The surface covered by this binder lay on a bacterial protein annotated as containing a calcium/calmodulin-dependent protein kinase II association domain. It took in a charged stretch of helix, the proline-containing loop that follows it, and a neighbouring strand and loop bearing a tyrosine, an aspartate, a lysine and a tryptophan.

The target sequence was: MRLQAACSIGAILLLTSCQAASFDPEDPEIIAAIDSVMQSVMAGAAAADVDQVLAAAEGEGELTFITGEVMLTGLETIRARFEDSYAPIQSQQQEVLEKRVRILSPEVAIVMAVAEGTYTDKAGWTSDPVGIGTTLVFVRENGQWRIRHAHQSIVR

The starting design, a minibinder of 94 residues, was: NSSSKNGDPASYSLQEQAELLSEEEKEEIFEELMKEVPPEYHDFYREEWEEIKKNGIDFMDIIRMLAKLKDEHIAIFLKLFHARVDKKLKELKQ

Structure prediction before any mutation:
Amino acid sequence: MRLQAACSIGAILLLTSCQAASFDPEDPEIIAAIDSVMQSVMAGAAAADVDQVLAAAEGEGELTFITGEVMLTGLETIRARFEDSYAPIQSQQQEVLEKRVRILSPEVAIVMAVAEGTYTDKAGWTSDPVGIGTTLVFVRENGQWRIRHAHQSIVR
Amino acid sequence: NSSSKNGDPASYSLQEQAELLSEEEKEEIFEELMKEVPPEYHDFYREEWEEIKKNGIDFMDIIRMLAKLKDEHIAIFLKLFHARVDKKLKELKQ
């Protein structure tokens, strides 16, 4: 959507202002806001804290999540899955190998990340590292950047 | 596969570990848990476990059961679970 407000030739009122709809696809304020949300999500995951992981997914927009071969719809369904999945976990340790933020419009951005992770369960067992691929779709709603779709794949 | 990781429970995800165990082995873990849990929790934990057993015991059922336990009882279950996985892995190497 980098050119959604491109200049046009003509008398149509909606298209007479080339500057009105331009946006910076590398807007540092948007990147910083999204990075701040990502830091909080990662801290929540590290602490196995479901509320902190899902705080940015709250709000009126519908949430979808794909994990492995499963698609889940709705914040409460997804919360229940995280509560179940995090129940045996004491902590998680992730190393982000690559992350990119792509701003698609003033209200839509994608975060893509590749990481390695381990988890330590409540009995003190720590897993071998796994590869983690993550895609998040952020939508700005009421001045807040909200997660509205997440896709996670894990390579063991 | 001769990797040292194949015999170590830490080299398996919880899902993969659960898939190594039969439903009977999972039931035995639950019964061993109950021997270590104070009696005041027994009725509730047995009700939840019996409900899960009605449709077979898959990985998500184990996860859902763990979510019903107090943290200290989750830790006991996991210790028993890891011990059974280790035993199963040793049997598979024979």

All the structures and binding outcomes here were predicted by computer, and none was measured.

At the start, the binder's fourth helix lay against target Arg81, Asp84 and Pro88, while its fifth ran along target Asp121, Lys122 and Trp125. Its N-terminal region reached target Tyr119, Asp128 and Arg156. Each candidate was made from the running best, initially this design, and compared with it.

## Candidate 1: Ala75Leu

With Ala75Leu, predicted binding was much weaker. Binder Ala75, in the fifth helix, had only grazed target Lys122 and Ala123, and the leucine version had no reliable bound arrangement. A light contact can look like room to grow, but the result suggested that this space was too shallow for a branched side chain.

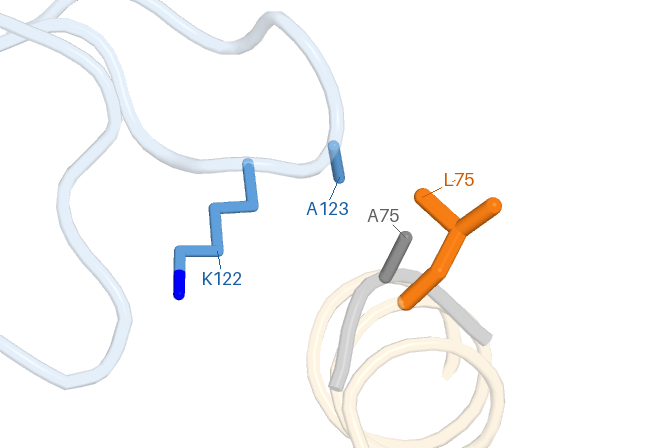
Ala75Leu beside target Lys122 and Ala123, with the old side chain in gray, the new one in orange and the target's residues in blue. Throughout, dashed lines are the polar contacts of just the one model drawn; the text counts only contacts that most of the models share.

## Candidate 2: His82Leu

His82Leu was predicted to destabilize the complex severely. Further along the fifth helix, binder His82 had formed a hydrogen bond with target Asp121 and rested against Trp125. After the mutation, the binder could not be placed with confidence. Leucine offers a hydrophobic surface but neither a ring nor a hydrogen-bonding group, so it probably could not serve both neighbours as histidine had.

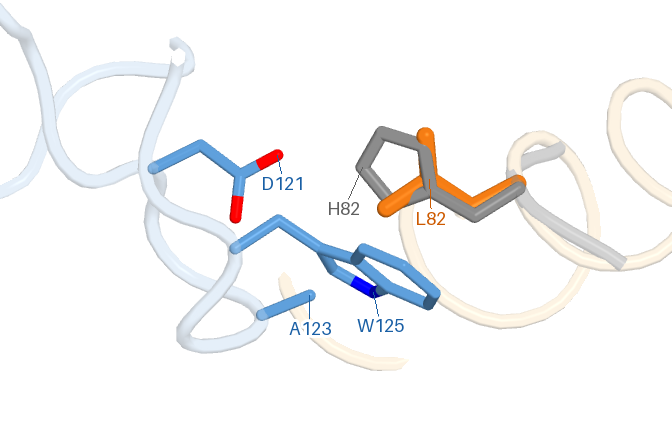
His82Leu, overlaid on the earlier design's pose, with target Asp121, Ala123 and Trp125.

## Candidate 3: Arg64Tyr

The modelled interaction became far weaker with Arg64Tyr. Binder Arg64, in the fourth helix, had just brushed target Asp84, and the tyrosine left the binding position uncertain. So faint a contact hardly explained the size of the loss. Possibly the positive charge mattered near this acidic stretch of helix, or a rigid ring fitted less readily than a flexible chain.

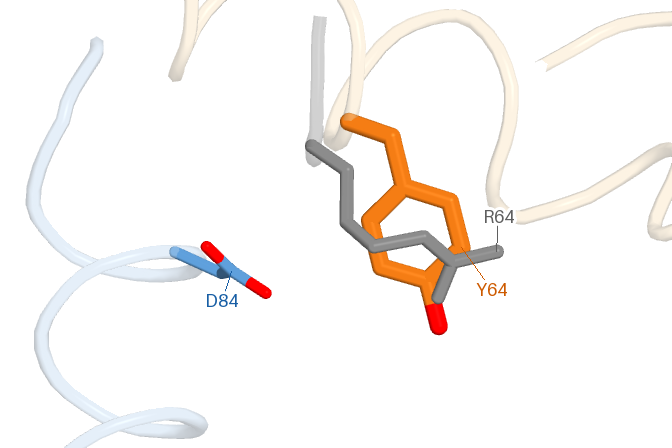
Arg64Tyr next to target Asp84.

## Candidate 4: Ile74Trp

Ile74Trp was expected to reduce affinity sharply. Binder Ile74 had sat in the fifth helix against target Lys122, whose long hydrocarbon stem can make a good partner for an aliphatic residue. No convincing complex emerged with tryptophan, whose much larger double ring may have held the helix away from the target.

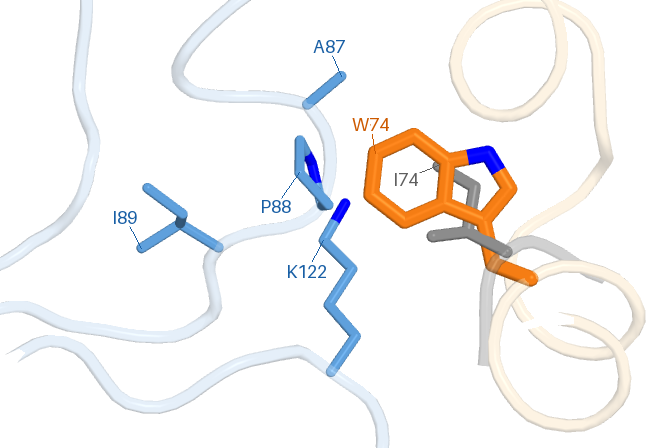
Ile74Trp among target Ala87, Pro88, Ile89 and Lys122.

## Candidate 5: Leu78Ala

Predicted binding fell steeply with Leu78Ala. From the fifth helix, binder Leu78 had nestled against target Pro88, Asp121 and Lys122, bridging two separate segments of the target chain. The alanine version lacked a dependable pose. A methyl group presumably could not reach across that space, leaving a gap in the middle of the interface.

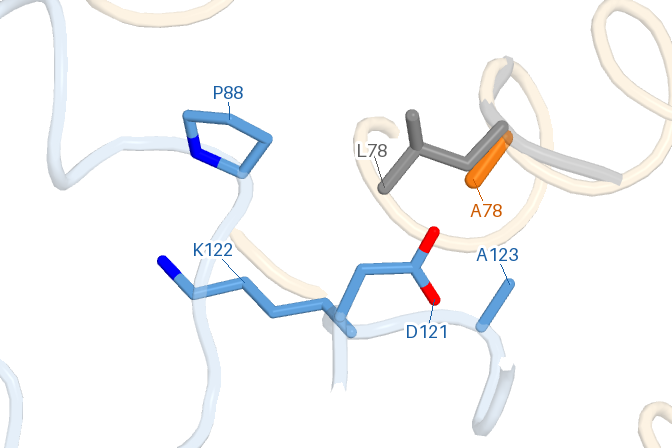
Leu78Ala, superimposed on the earlier design's pose, with target Pro88, Asp121, Lys122 and Ala123.

## Candidate 6: Ala75Met

Ala75Met made the modelled interaction weaker. Where the binder's alanine had lightly met target Lys122 and Ala123, methionine pressed against Ala123, and the binder shifted on the target. The penalty was smaller than with leucine, perhaps because an unbranched chain can bend aside. Both results pointed to a position with little spare room.

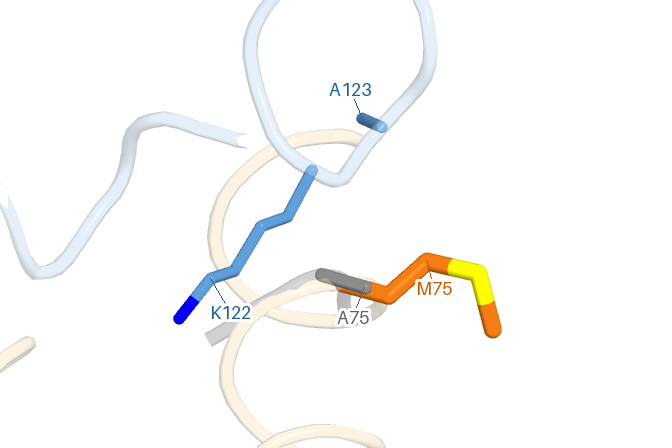
Ala75Met alongside target Lys122 and Ala123.

## Candidate 7: Ala67Asp

For Ala67Asp, the prediction was a greatly destabilized complex. Binder Ala67, in the fourth helix, had skimmed target Glu83, Asp84 and Ala87, and with aspartate there the binder found no well-defined placement. The mutation put a negative charge near two acidic target residues, so repulsion was a likely cause, although the extra bulk could also have contributed.

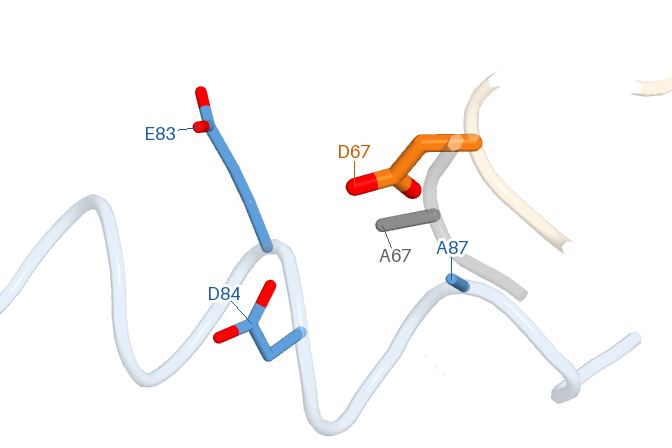
Ala67Asp facing target Glu83, Asp84 and Ala87.

## Candidate 8: Ala10Thr

Ala10Thr was expected to reduce affinity. In the binder's N-terminal loop, Ala10 had made a backbone-to-backbone hydrogen bond with target Asp128, whereas threonine kept no consistent contact with the target. A side chain can influence even a backbone bond, and threonine's branch close to the main chain may have changed how the loop lay.

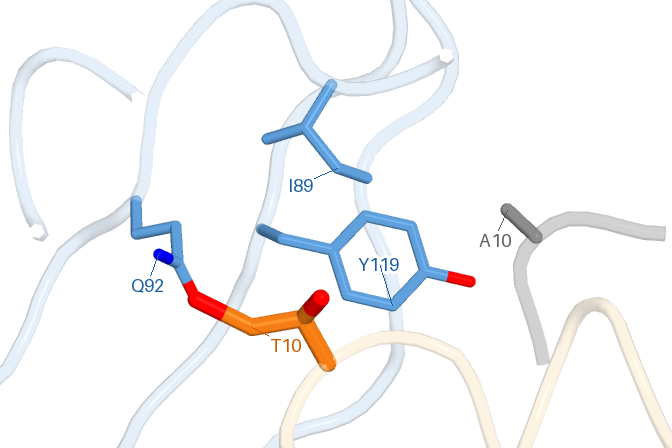
Ala10Thr, with the old binder laid onto the new pose, near target Ile89, Gln92 and Tyr119.

## Candidate 9: Leu78Tyr

Leu78Tyr gave far weaker predicted binding. The binder's leucine had fitted between target Pro88, Asp121 and Lys122, but no trustworthy pose was found with tyrosine. Since shrinking this residue had also been costly, the site appeared to need a particular size and shape, which a long, flat ring did not supply.

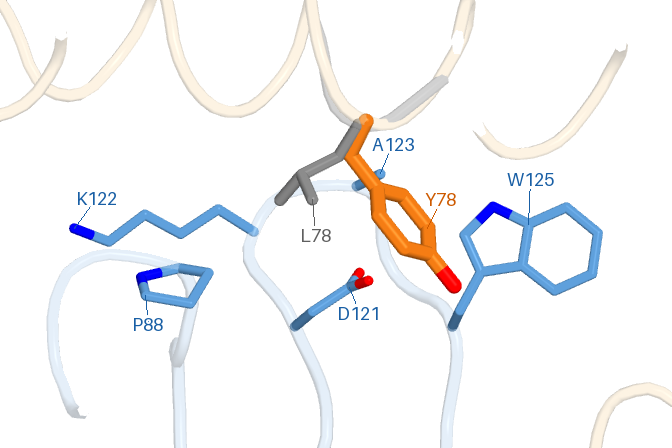
Leu78Tyr, placed on the earlier design's pose, with target Pro88, Asp121, Lys122, Ala123 and Trp125.

## Candidate 10: Leu78Arg

With Leu78Arg, the modelled interaction weakened drastically. The binder's snug contact with target Pro88, Asp121 and Lys122 gave way to an uncertain placement. Arginine might in principle have paired with Asp121, but it also brought a long, charged group into a packed site beside Lys122. Taken together, the alanine, tyrosine and arginine results argued for a medium-sized aliphatic side chain here.

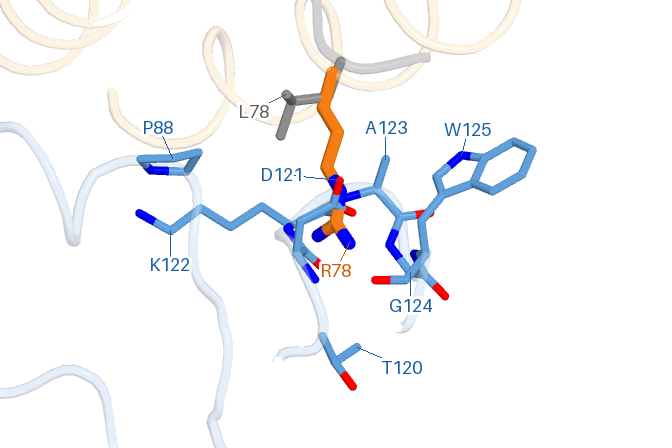
Leu78Arg, set onto the earlier design's pose, with target Pro88 and the stretch from Thr120 to Trp125.

## Candidate 11: Leu14Val

Leu14Val was predicted to destabilize the complex. Binder Leu14, in the first helix, had leaned on target Pro88 and formed a backbone hydrogen bond to Tyr119. Valine kept only a glancing contact with Tyr119. Although still hydrophobic, it is shorter, and the lost reach to Pro88 may also have loosened the backbone from its partner.

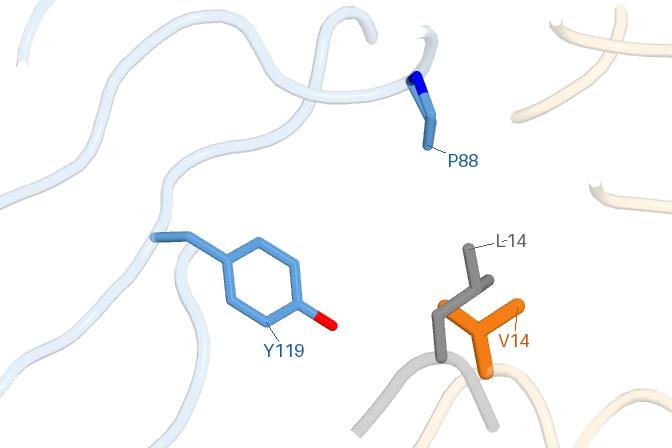
Leu14Val near target Pro88 and Tyr119.

## Candidate 12: Met60Ser

Met60Ser left predicted binding essentially unchanged. Binder Met60, in the fourth helix, had lain against target Arg81, and serine made no lasting contact. Meanwhile, binder Phe59 took up packing against Arg81, and Ala67 settled against target Asp84 as Ile63 lost its contact there. These exchanges seemed to compensate for one another. With no gain, the starting design remained the running best.

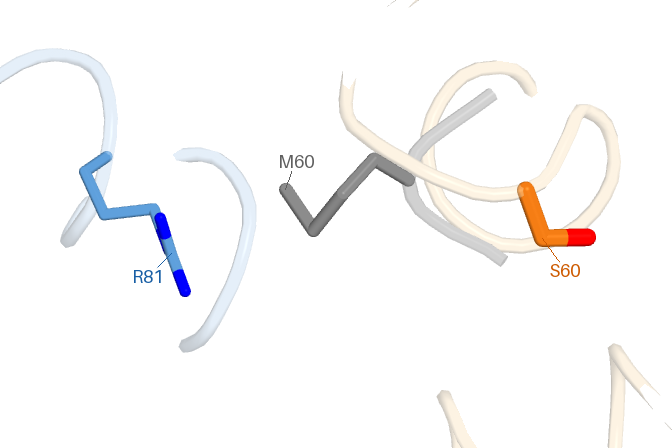
Met60Ser beside target Arg81.

## Candidate 13: Arg84Lys

With Arg84Lys, predicted binding was stronger. This was the binder's residue 84, in the fifth helix, and it had no persistent contact with the target as either arginine or lysine. The positive charge was retained, and the contacts offered no explanation for the gain. The mutation was carried forward in the new running best.

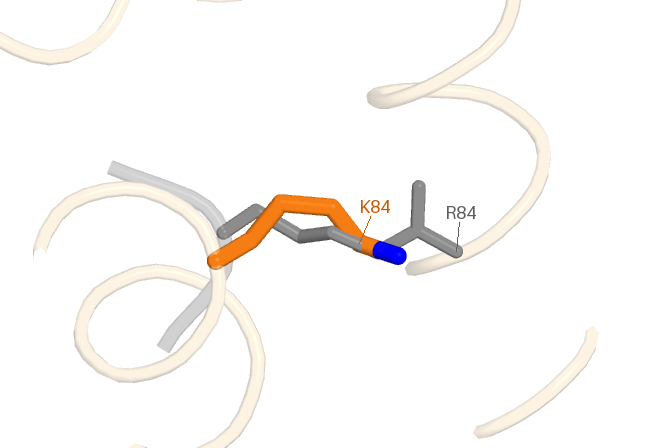
Arg84Lys on the binder, with no target residue close enough to be drawn.

## Candidate 14: Ile52Ala

Ile52Ala was expected to enhance affinity greatly. Binder residue 52, in the third helix, made no sustained contact with the target before or after the mutation. Elsewhere, however, binder Leu14 gained packing against target Trp125, and binder Arg64 came to rest on target Asp84 and formed a salt bridge with it. The smaller side chain may have let the binder's helices settle differently, bringing existing residues closer to their partners. This candidate, which also carried Arg84Lys, became the running best.

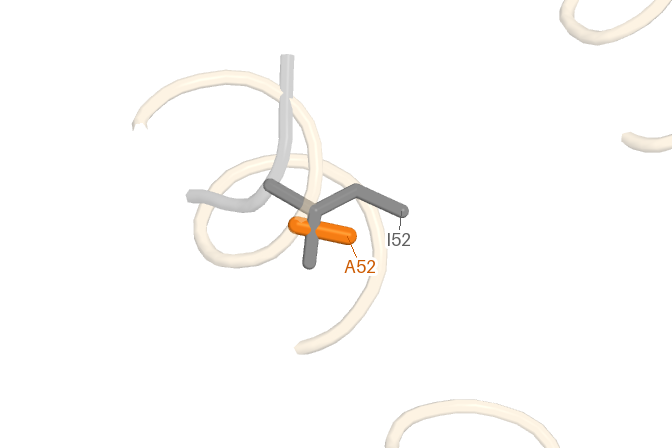
Ile52Ala on the binder, with no target residue near enough to appear.

## Candidate 15: Lys70Pro

The modelled interaction got weaker with Lys70Pro. Neither lysine nor proline, in the loop between the binder's fourth and fifth helices, made regular contact with the target. Yet binder Leu14 lost its packing on target Trp125, and binder Arg64 lost both its packing and its salt bridge with target Asp84. Proline restricts the backbone and may have disturbed the arrangement that supported those contacts. The mutation was dropped.

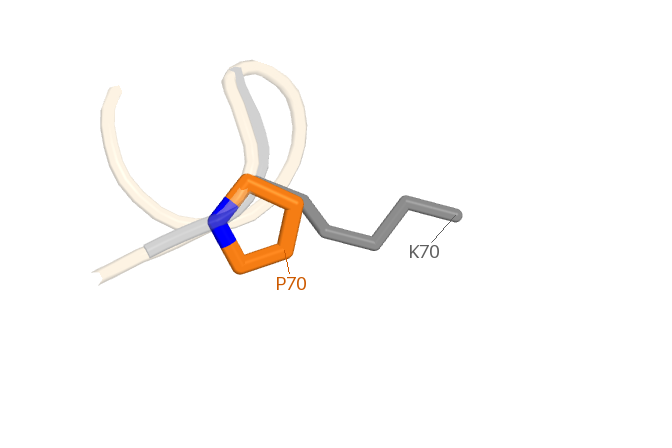
Lys70Pro on the binder, with no target residue within drawing range.

## What the target wanted

The best design overall was candidate 14, carrying Ile52Ala + Arg84Lys. It had a confidently modelled interface and much stronger predicted binding than the start.

Its sequence was: NSSSKNGDPASYSLQEQAELLSEEEKEEIFEELMKEVPPEYHDFYREEWEEAKKNGIDFMDIIRMLAKLKDEHIAIFLKLFHAKVDKKLKELKQ

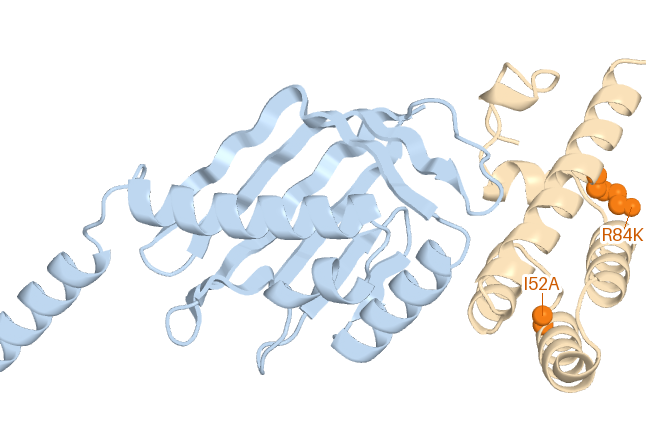
The whole final complex, with the target in pale blue, the binder in pale orange and the side chains changed by Ile52Ala + Arg84Lys as orange spheres.

The predictions favored a closely fitted hydrophobic centre around target Pro88 and Lys122. On the binder, that meant leucine at 78, isoleucine over a bulky ring at 74, and leucine at 14, long enough to reach Pro88 while also meeting Tyr119 and Trp125. Binder Ile63 and Lys79 added packing against target Pro88 and Ala123, respectively, though neither was varied.

Around that centre, the predictions favored complementary polar groups: binder His82 to hydrogen bond with target Asp121 and lie against Trp125, and binder Arg64 to pair with target Asp84. The final model also held untested salt bridges from binder Asp71 to target Lys122 and from binder Glu16 to target Arg156. Binder Met60 appeared replaceable.

The changes to avoid, by these predictions, were extra bulk at binder position 75, a negative charge at 67, threonine at 10, proline at 70, and smaller, aromatic or charged replacements at 78. None of the tested mutations at contact positions improved predicted binding. The favored route was to preserve those side chains and adjust the binder away from the interface, with alanine at 52 and lysine at 84.